A Nanobody Loop Surface Against an Unannotated Bacterial Protein

The target was an unannotated bacterial protein, and the binder was a nanobody of 123 residues. Both are numbered sequentially along the chains shown here.

Target sequence: MIIAFFAQRTRLRTEWPDLTAAAHPDGAIWVAWPKHSGAERGDITEDVLRADLLKTGWVDNKLIAIDETWNALRFAQRKDQRHPRKR

Starting nanobody: QVQLVESGGGLVQAGGSLRLSCAASGRIPSTYFMAWFRQAPGKEREFVAAVGPGSYTVYADSVKGRFTISRDNAKNTVFLQMNSLKPEDTAVYYCAAARLLVIDGPPGGDYYWGQGTQVTVSS

Structure prediction before any mutation:
């Protein structure tokens, strides 16, 4: 599991390949960003994270508020596998 | 340019407690994590606990409920309170500062490491 804090979209895009290379295939990456209404606000939103990261094969599956300043979204690697639908 | 110095290790009986300290010299950027890792003989170095920006903390499953990480930013110091110690907690404990926290694999990115402090838990 990897955890990193980002305020700038350009930093997220630049560092994301390094995060994915360090993660286990079954592991998770937590991306934290400043709340929209907070004083530390940058240019990252929940929608920006999805727009930038879903196309890399990672899917968000959990959202938390860390504190009054930071949110975090958990990403896991998408498996393009058909699950058996029988049973 | 950052140096990390651990202290507080030692020998303790199972069920006992220890408090580790890590003092940082130099400036650690505010977006960095402070963390504890450990390495037992013949094993890979493994994540124990971290504290990040804001109030973020995270623990390895094996130590949840027994270990507590805390930070004193005024003193540039991080602590690990270790309670209910078990023989399997025996290891060299390393303080680390990192931009990216990697829990279940090799540390990635730029890490600053301390020299380590030995913790030995006897039966």
């Amino acid at each position: 599991m990897i955890i990193a804090f980002f305020a700038q979209r350009t930093r997220l895009r630049t560092e994301w390949p390094d995060l994915t290379a360090a993660a286990h295939p079954d592991g998770a990456i937590w991306v934290a960003w400043p709340k929209h209404s907070g004083a530390e606000r940058g240019d990252i939103t929940e929608d920006v994270l999805r727009a930038d990261l879903l196309k890399t094969g990672w899917v968000d599956n959990k959202l938390i508020a860390i504190d009054e300043t930071w949110n975090a979204l958990r990403f896991a690697q998408r498996k393009d596998q058909r699950h058996p639908r029988k049973r | 340019q950052v140096q990390l110095v651990e202290s507080g290790g030692g020998l303790v009986q199972a069920g006992g407690s220890l408090r580790l300290s890590c003092a940082a010299s130099g400036r650690i950027p505010s977006t960095y994590f402070m963390a504890w890792f450990r390495q037992a003989p013949g094993k890979e170095r493994e994540f124990v606990a971290a504290v990040g920006p804001g109030s973020y903390t995270v623990y390895a499953d094996s130590v949840k409920g027994r270990f507590t990480i805390s930070r004193d930013n005024a003193k540039n110091t991080v602590f690990l309170q270790m309670n209910s110690l078990k023989p399997e907690d025996t290891a060299v404990y390393y303080c680390a500062a990192a931009r990216l926290l990697v829990i279940d694999g090799p540390p990635g990115g730029d890490y600053y490491w301390g020299q380590g402090t030995q913790v030995t838990v006897s039966s």

The starting design faced the target with all three of its variable loops. The surface they met was mostly apolar: the target's M1 and a strand running through I2, I3, A4, F5 and F6, with I66, D67 and W70 on neighbouring strands. Beside it, helical residues R11, E15, D18, L19 and A22 added charge at some points and small or greasy side chains at others.

In the first loop, the binder's F33 lay against the target's I3 and F5. In the second, P53 touched F5, Y56 covered I3, F5 and I66, and the backbone of S55 hydrogen-bonded to D67. The third loop contributed most. Its R99 formed a salt bridge with E15 and hydrogen-bonded to the backbone of F5, although it also sat near the like-charged R11. L100 rested on L19, V102 on I2, and L101 on I3, with a backbone-to-backbone hydrogen bond to I3 as well. I103 made the same kind of backbone pairing with M1, and D104 hydrogen-bonded to the backbone of M1; both also touched that residue's side chain.

The structures and the effects on binding described below were computed from models, and none has been tested at the bench. Each candidate was compared with the best design so far, called the parent, and replaced it only if it was predicted to be better.

The first candidate carried V to F at position 102, in the third loop. Its modelled interface was essentially unchanged, and the parent was kept. V102 had rested on the target's I2, whereas the larger F102 had no well-defined position in the model. The added aromatic bulk probably found no settled place to rest, so it offered no clear gain.

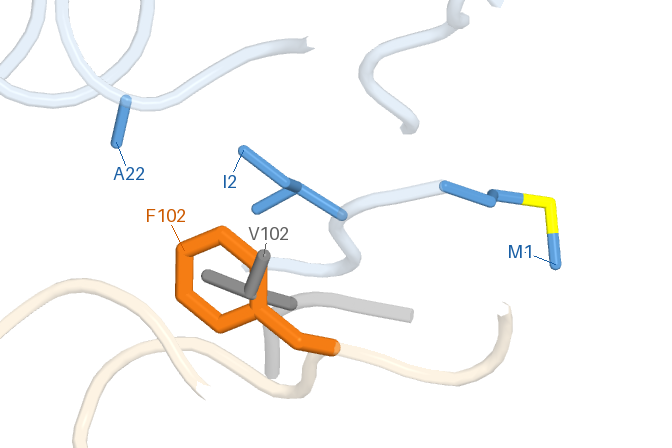
V to F at position 102, with the old side chain in gray, the new one in orange and the target's M1, I2 and A22 in blue. Only one of the repeated predictions is pictured each time, with dashes for its possible hydrogen bonds; the text goes by what most predictions agree on, which may be fewer bonds.

The next candidate changed P to L at position 53, in the second loop. It was predicted to bind worse, and the parent stayed. P53 had lain against the target's F5, but the position of L53 could not be modelled with confidence. Leucine is as apolar as proline, so greasiness alone was evidently not enough here; its longer, more flexible side chain may have suited the site poorly.

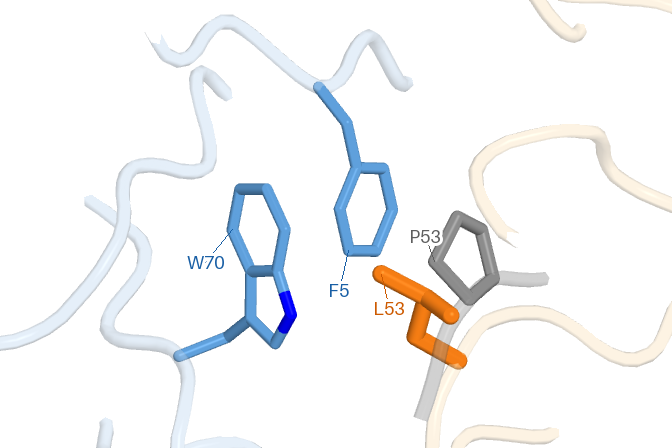
P to L at position 53, shown with the target's F5 and W70.

L to Y at position 100, in the third loop, gave a large predicted improvement, and this candidate became the new parent. L100 had touched only the target's L19. Y100 reached I2, A4, L19 and A22, joining the strand to the neighbouring helix. A likely reason is size: a broad aromatic side chain can cover more of this apolar surface than leucine can.

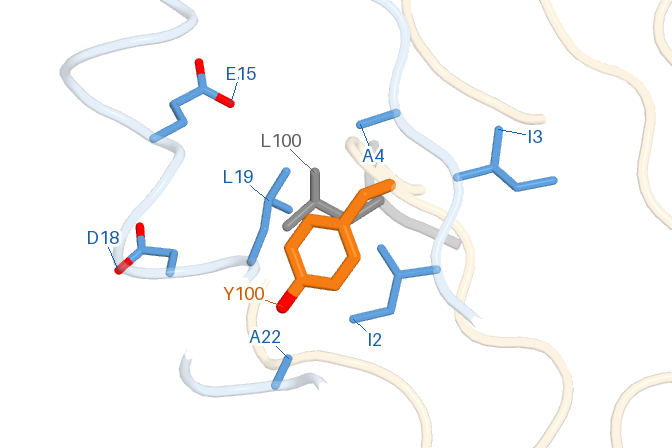
L to Y at position 100, shown with the target's I2, I3, A4, E15, D18, L19 and A22.

In the new parent, D was changed to W at position 104, further along the third loop. The modelled interface deteriorated, and the mutation was dropped. D104 had both touched the target's M1 and hydrogen-bonded to its backbone. W104 kept the contact with M1 but lost the hydrogen bond, which may account for the decline.

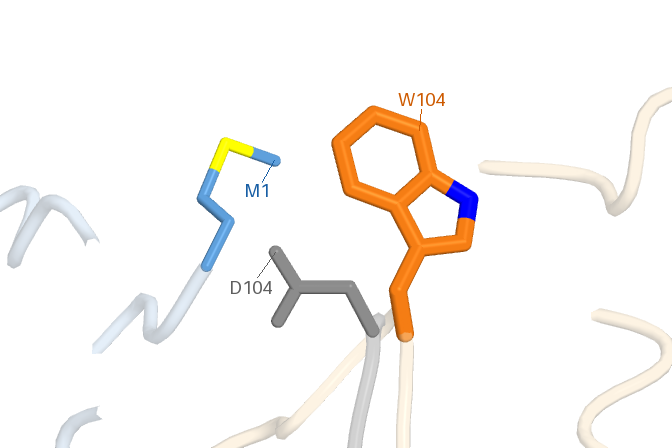
D to W at position 104, shown with the target's M1.

Position 53 was then changed from P to R. This candidate was predicted to bind far worse, and the parent was retained. In the parent, P53 rested on both F5 and W70 of the target. R53 still touched both and added a salt bridge with E40, so the contact list alone would have suggested a gain. The cost of placing a long, charged side chain beside two aromatic residues may have outweighed the new ion pair.

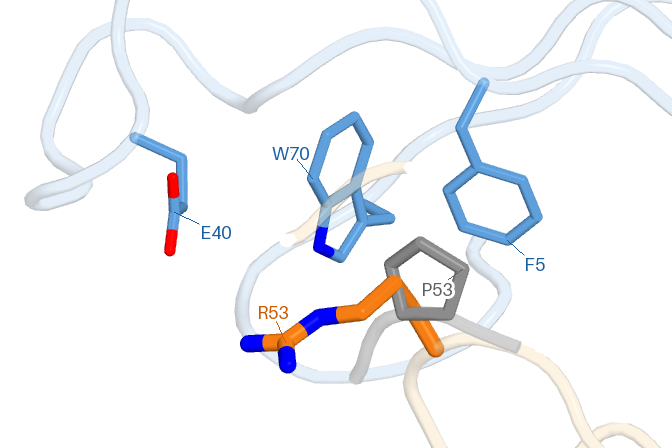
P to R at position 53, shown with the target's F5, E40 and W70.

R to S at position 99, in the third loop, left the predicted binding about level, so the parent was not replaced. R99 had paired with the target's E15, touched F6 and hydrogen-bonded to the backbone of F5. S99 kept only a hydrogen bond to E15. Elsewhere, the binder's T31 gained a hydrogen bond to the target's R11, while I103 lost its contact with M1 and the binder's D110 came near the like-charged D18. Losing an arginine close to R11 may have offset part of the cost of the broken salt bridge.

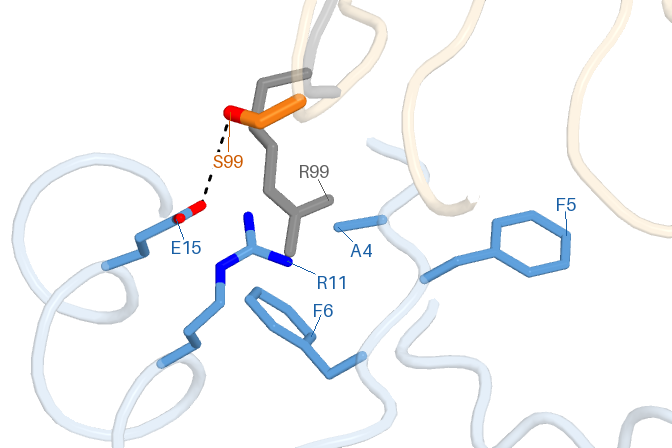
R to S at position 99, shown with the target's A4, F5, F6, R11 and E15.

G to A at position 54, beside P53 in the second loop, weakened the modelled interface, and the parent stood. G54 had only grazed the target's D67 and W70. A54 made similarly marginal contact with them and with I66. The contacts therefore explain little, though even one added methyl group may have been unwelcome in so close a spot.

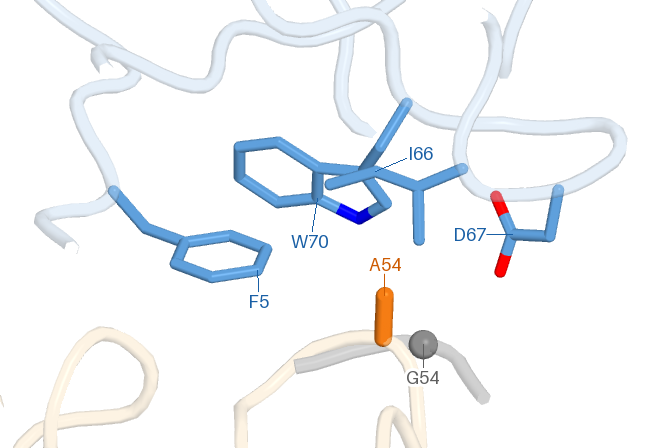
G to A at position 54, shown with the target's F5, I66, D67 and W70.

Y to F at position 100 removed a single hydroxyl group and made no appreciable difference to predicted binding; Y100 was kept. F100 held the same four target residues, I2, A4, L19 and A22, and also touched D18, while the binder's I103 lost its contact with M1. The aromatic ring, rather than the hydroxyl, probably did most of the work at this position.

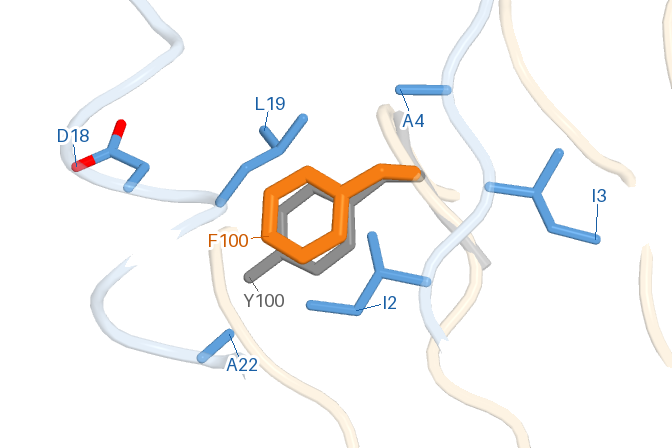
Y to F at position 100, shown with the target's I2, I3, A4, D18, L19 and A22.

In the first loop, T was replaced by S at position 31. The candidate was predicted to bind worse and was set aside. T31 had rested on the target's F5, whereas S31 made no lasting contact with the target. Serine keeps threonine's hydroxyl but lacks its methyl group, so the lost apolar contact is the likelier cause.

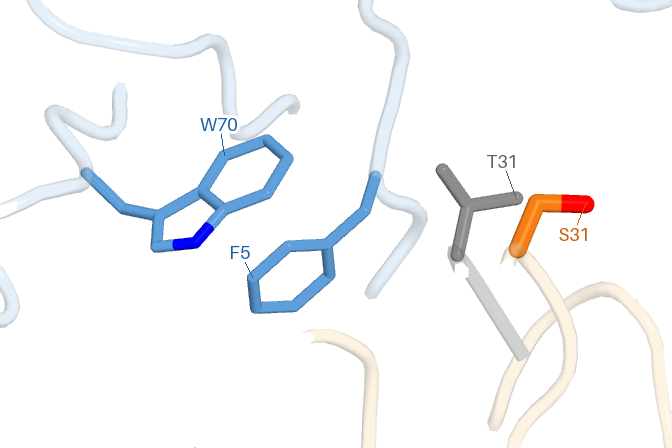
T to S at position 31, shown with the target's F5 and W70.

V to D at position 58, at the far end of the second loop, improved the predicted binding, and the mutation was carried forward. Neither V58 nor D58 held any lasting contact with the target. The listed changes even pointed the other way, since the binder's Y56 lost its contact with I66 and D104 its hydrogen bond to the backbone of M1. The contacts do not explain this gain.

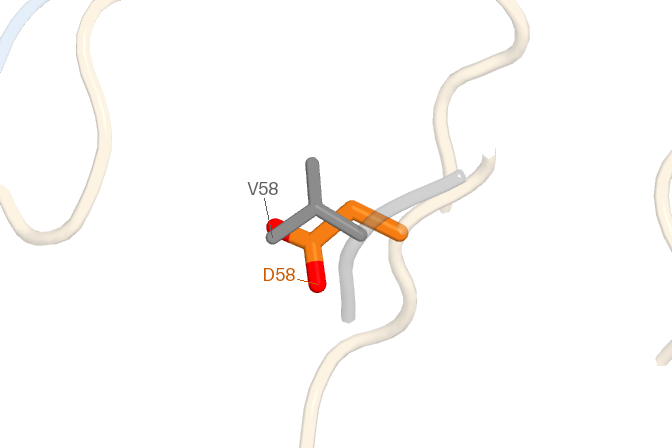
V to D at position 58, where no target residue is close enough to be drawn.

With D58 in place, F was changed to H at position 33, in the first loop. The modelled interface became worse, and F33 was kept. Both side chains lay against the target's I3 and F5, so the set of contacts did not change. Histidine is also aromatic but smaller and more polar, which probably made it a poorer partner for two apolar residues.

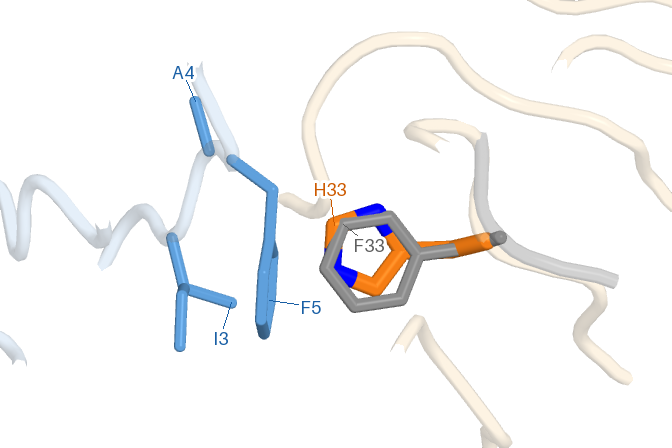
F to H at position 33, shown with the target's I3, A4 and F5.

P to A at position 53 was predicted to bind better, and this candidate became the parent. A53 still rested on F5 and W70, as P53 had. With the contacts unchanged, the gain may reflect an easier fit for a small apolar side chain. That reading also agrees with the losses predicted for the longer leucine and arginine.

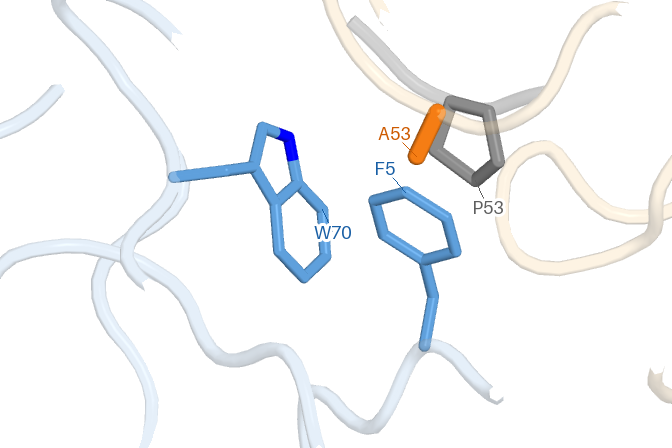
P to A at position 53, shown with the target's F5 and W70.

T to D at position 31 lowered the predicted binding, and the parent was unchanged. T31 had rested on the target's F5; D31 gave up that contact and formed a salt bridge with R11 instead. As with serine, the contact with F5 was lost, and the new ion pair apparently did not make up for it.

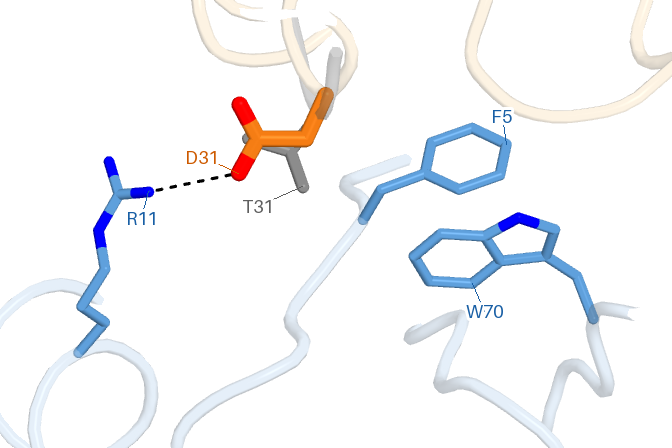
T to D at position 31, shown with the target's F5, R11 and W70.

Y to A at position 56, in the second loop, also weakened the modelled interface, and Y56 was retained. The tyrosine had covered the target's I3 and F5, while the alanine touched only F5. The neighbouring S55 of the binder also lost its side-chain contact with D67. Removing a large aromatic side chain probably left part of the apolar surface uncovered.

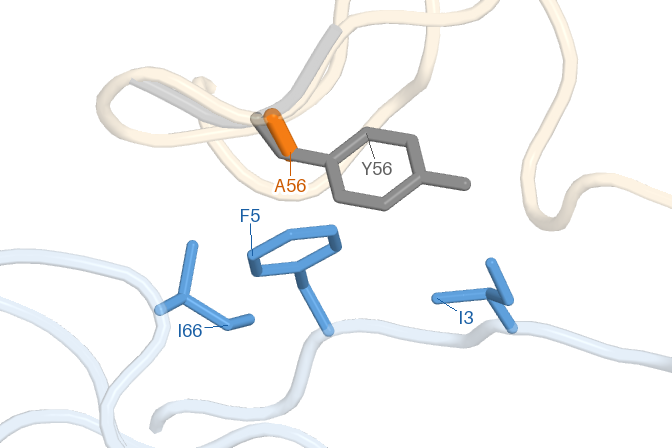
Y to A at position 56, shown with the target's I3, F5 and I66.

F to Y at position 33 caused a steep predicted loss, and the parent was kept. Y33 still rested on I3 and F5 and even gained a hydrogen bond to the backbone of I3, while the binder's Y100 lost its contact with A22. A polar hydroxyl group may be poorly accommodated in this apolar setting, and the added hydrogen bond did not compensate in the prediction.

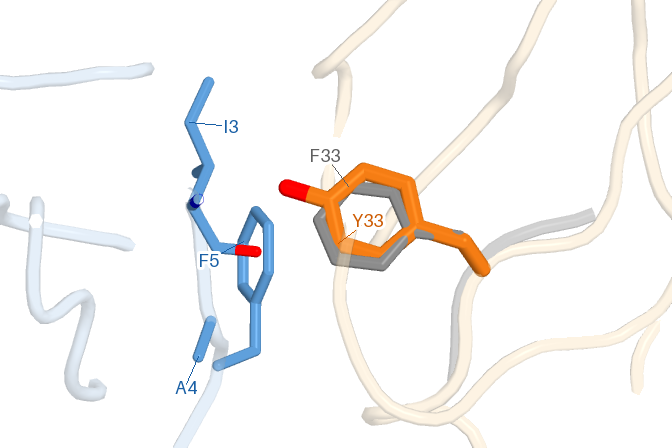
F to Y at position 33, shown with the target's I3, A4 and F5.

L to E at position 101, in the third loop, left the modelled interface about as good as before, and the parent was not replaced. The one listed contact, a backbone-to-backbone hydrogen bond with the target's I3, was present with either residue. Since the side chain takes no part in that bond, it is plausible that its identity mattered little.

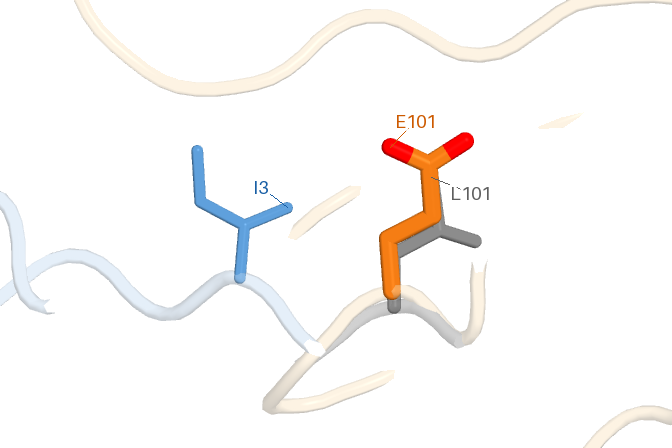
L to E at position 101, shown with the target's I3.

Y to L at position 56 was predicted to bind far worse, and the tyrosine stayed. L56 still touched I3 and F5, yet it fared worse than alanine had. The binder's S55 lost both its side-chain contact with D67 and a hydrogen bond to it. An apolar side chain of moderate size was evidently no substitute for the aromatic ring, and the disturbance at S55 may have added to the loss.

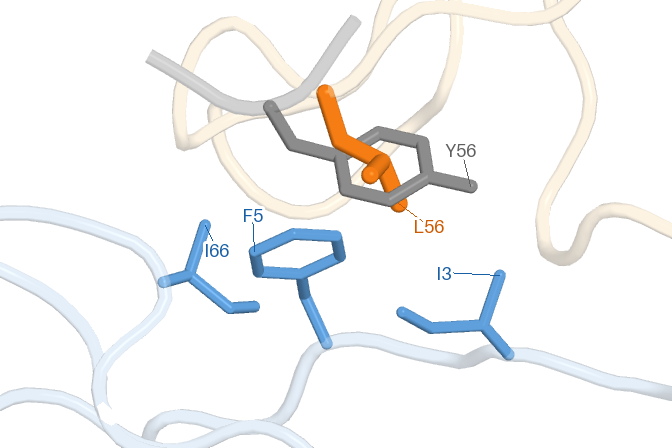
Y to L at position 56, shown with the target's I3, F5 and I66.

F to V at position 33 was also predicted to bind worse, leaving the parent as it was. V33 kept its contact with F5 but no longer reached I3. The binder's S30 gained a hydrogen bond to E40 of the target, without rescuing the design. Valine is apolar but small and not aromatic, so it probably covered too little of the surface.

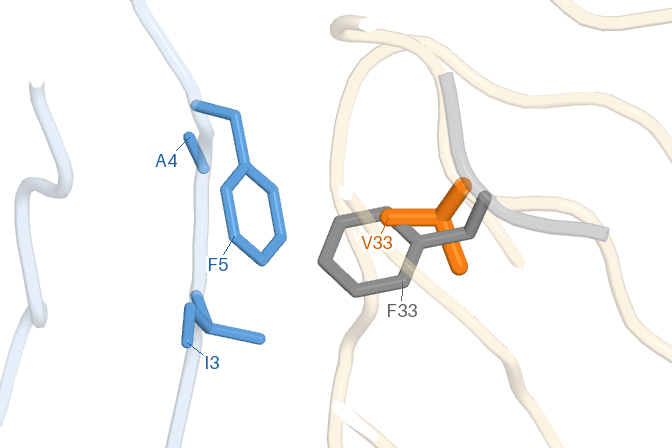
F to V at position 33, shown with the target's I3, A4 and F5.

Y to S at position 111, late in the third loop, produced no meaningful change, and the parent was retained. Neither side chain had a lasting contact with the target, which is consistent with the level result.

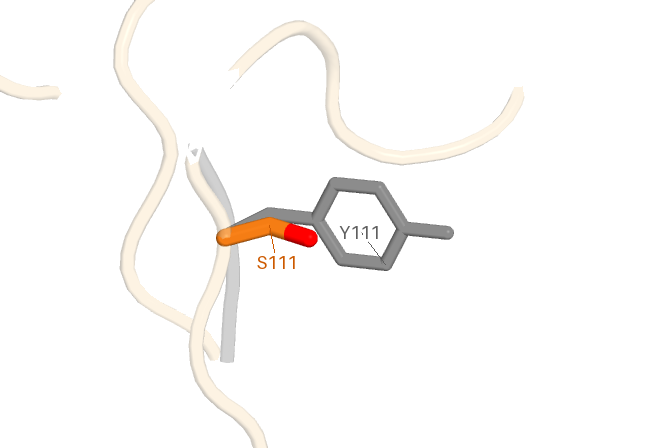
Y to S at position 111, where no target residue is close enough to be drawn.

The best design overall was therefore the starting nanobody with L100Y, V58D and P53A, and it was predicted to bind far better than the start.

Final nanobody: QVQLVESGGGLVQAGGSLRLSCAASGRIPSTYFMAWFRQAPGKEREFVAAVGAGSYTDYADSVKGRFTISRDNAKNTVFLQMNSLKPEDTAVYYCAAARYLVIDGPPGGDYYWGQGTQVTVSS

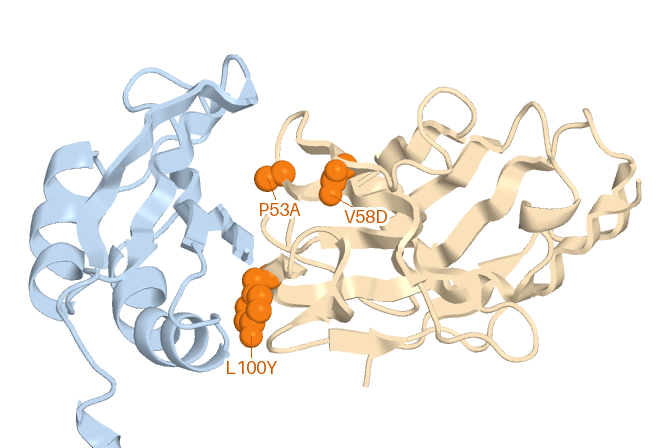
The whole final complex, with the target in pale blue, the binder in pale orange and the side chains that differ from the start as orange spheres.

Taken together, the predictions favored a binder that covers the target's apolar strand with well-chosen aromatic side chains and keeps its smaller contacts small. Position 100 carried the largest gain. It called for a broad aromatic residue spanning I2, A4, L19 and A22, and tyrosine and phenylalanine served about equally well. Position 33 favored phenylalanine specifically, since histidine, tyrosine and valine all lost ground against I3 and F5. Position 56 favored tyrosine over both alanine and leucine.

Where the second loop meets F5 and W70, position 53 favored a small apolar residue: alanine was preferred to proline, while leucine and arginine were both unfavorable. Glycine was preferred to alanine at position 54. At position 31, threonine's contact with F5 appeared worth keeping, as neither serine nor aspartate replaced it.

Polar contacts mattered less uniformly. Tryptophan in place of D104 was unfavorable, yet that aspartate's hydrogen bond to M1 also disappeared in the improved V58D candidate, so its importance remains uncertain. At position 99, arginine and serine came out level, and both kept a polar link to E15. Positions 101, 102 and 111 tolerated the single replacements tried. Aspartate was favored at position 58 for reasons the contacts do not reveal.

The main things to avoid, on these predictions, are long or charged side chains against F5 and W70, and polar replacements for the phenylalanine facing I3 and F5. A new salt bridge or hydrogen bond was not a reliable sign of improvement: R53, D31 and Y33 each gained one and were still predicted to bind worse.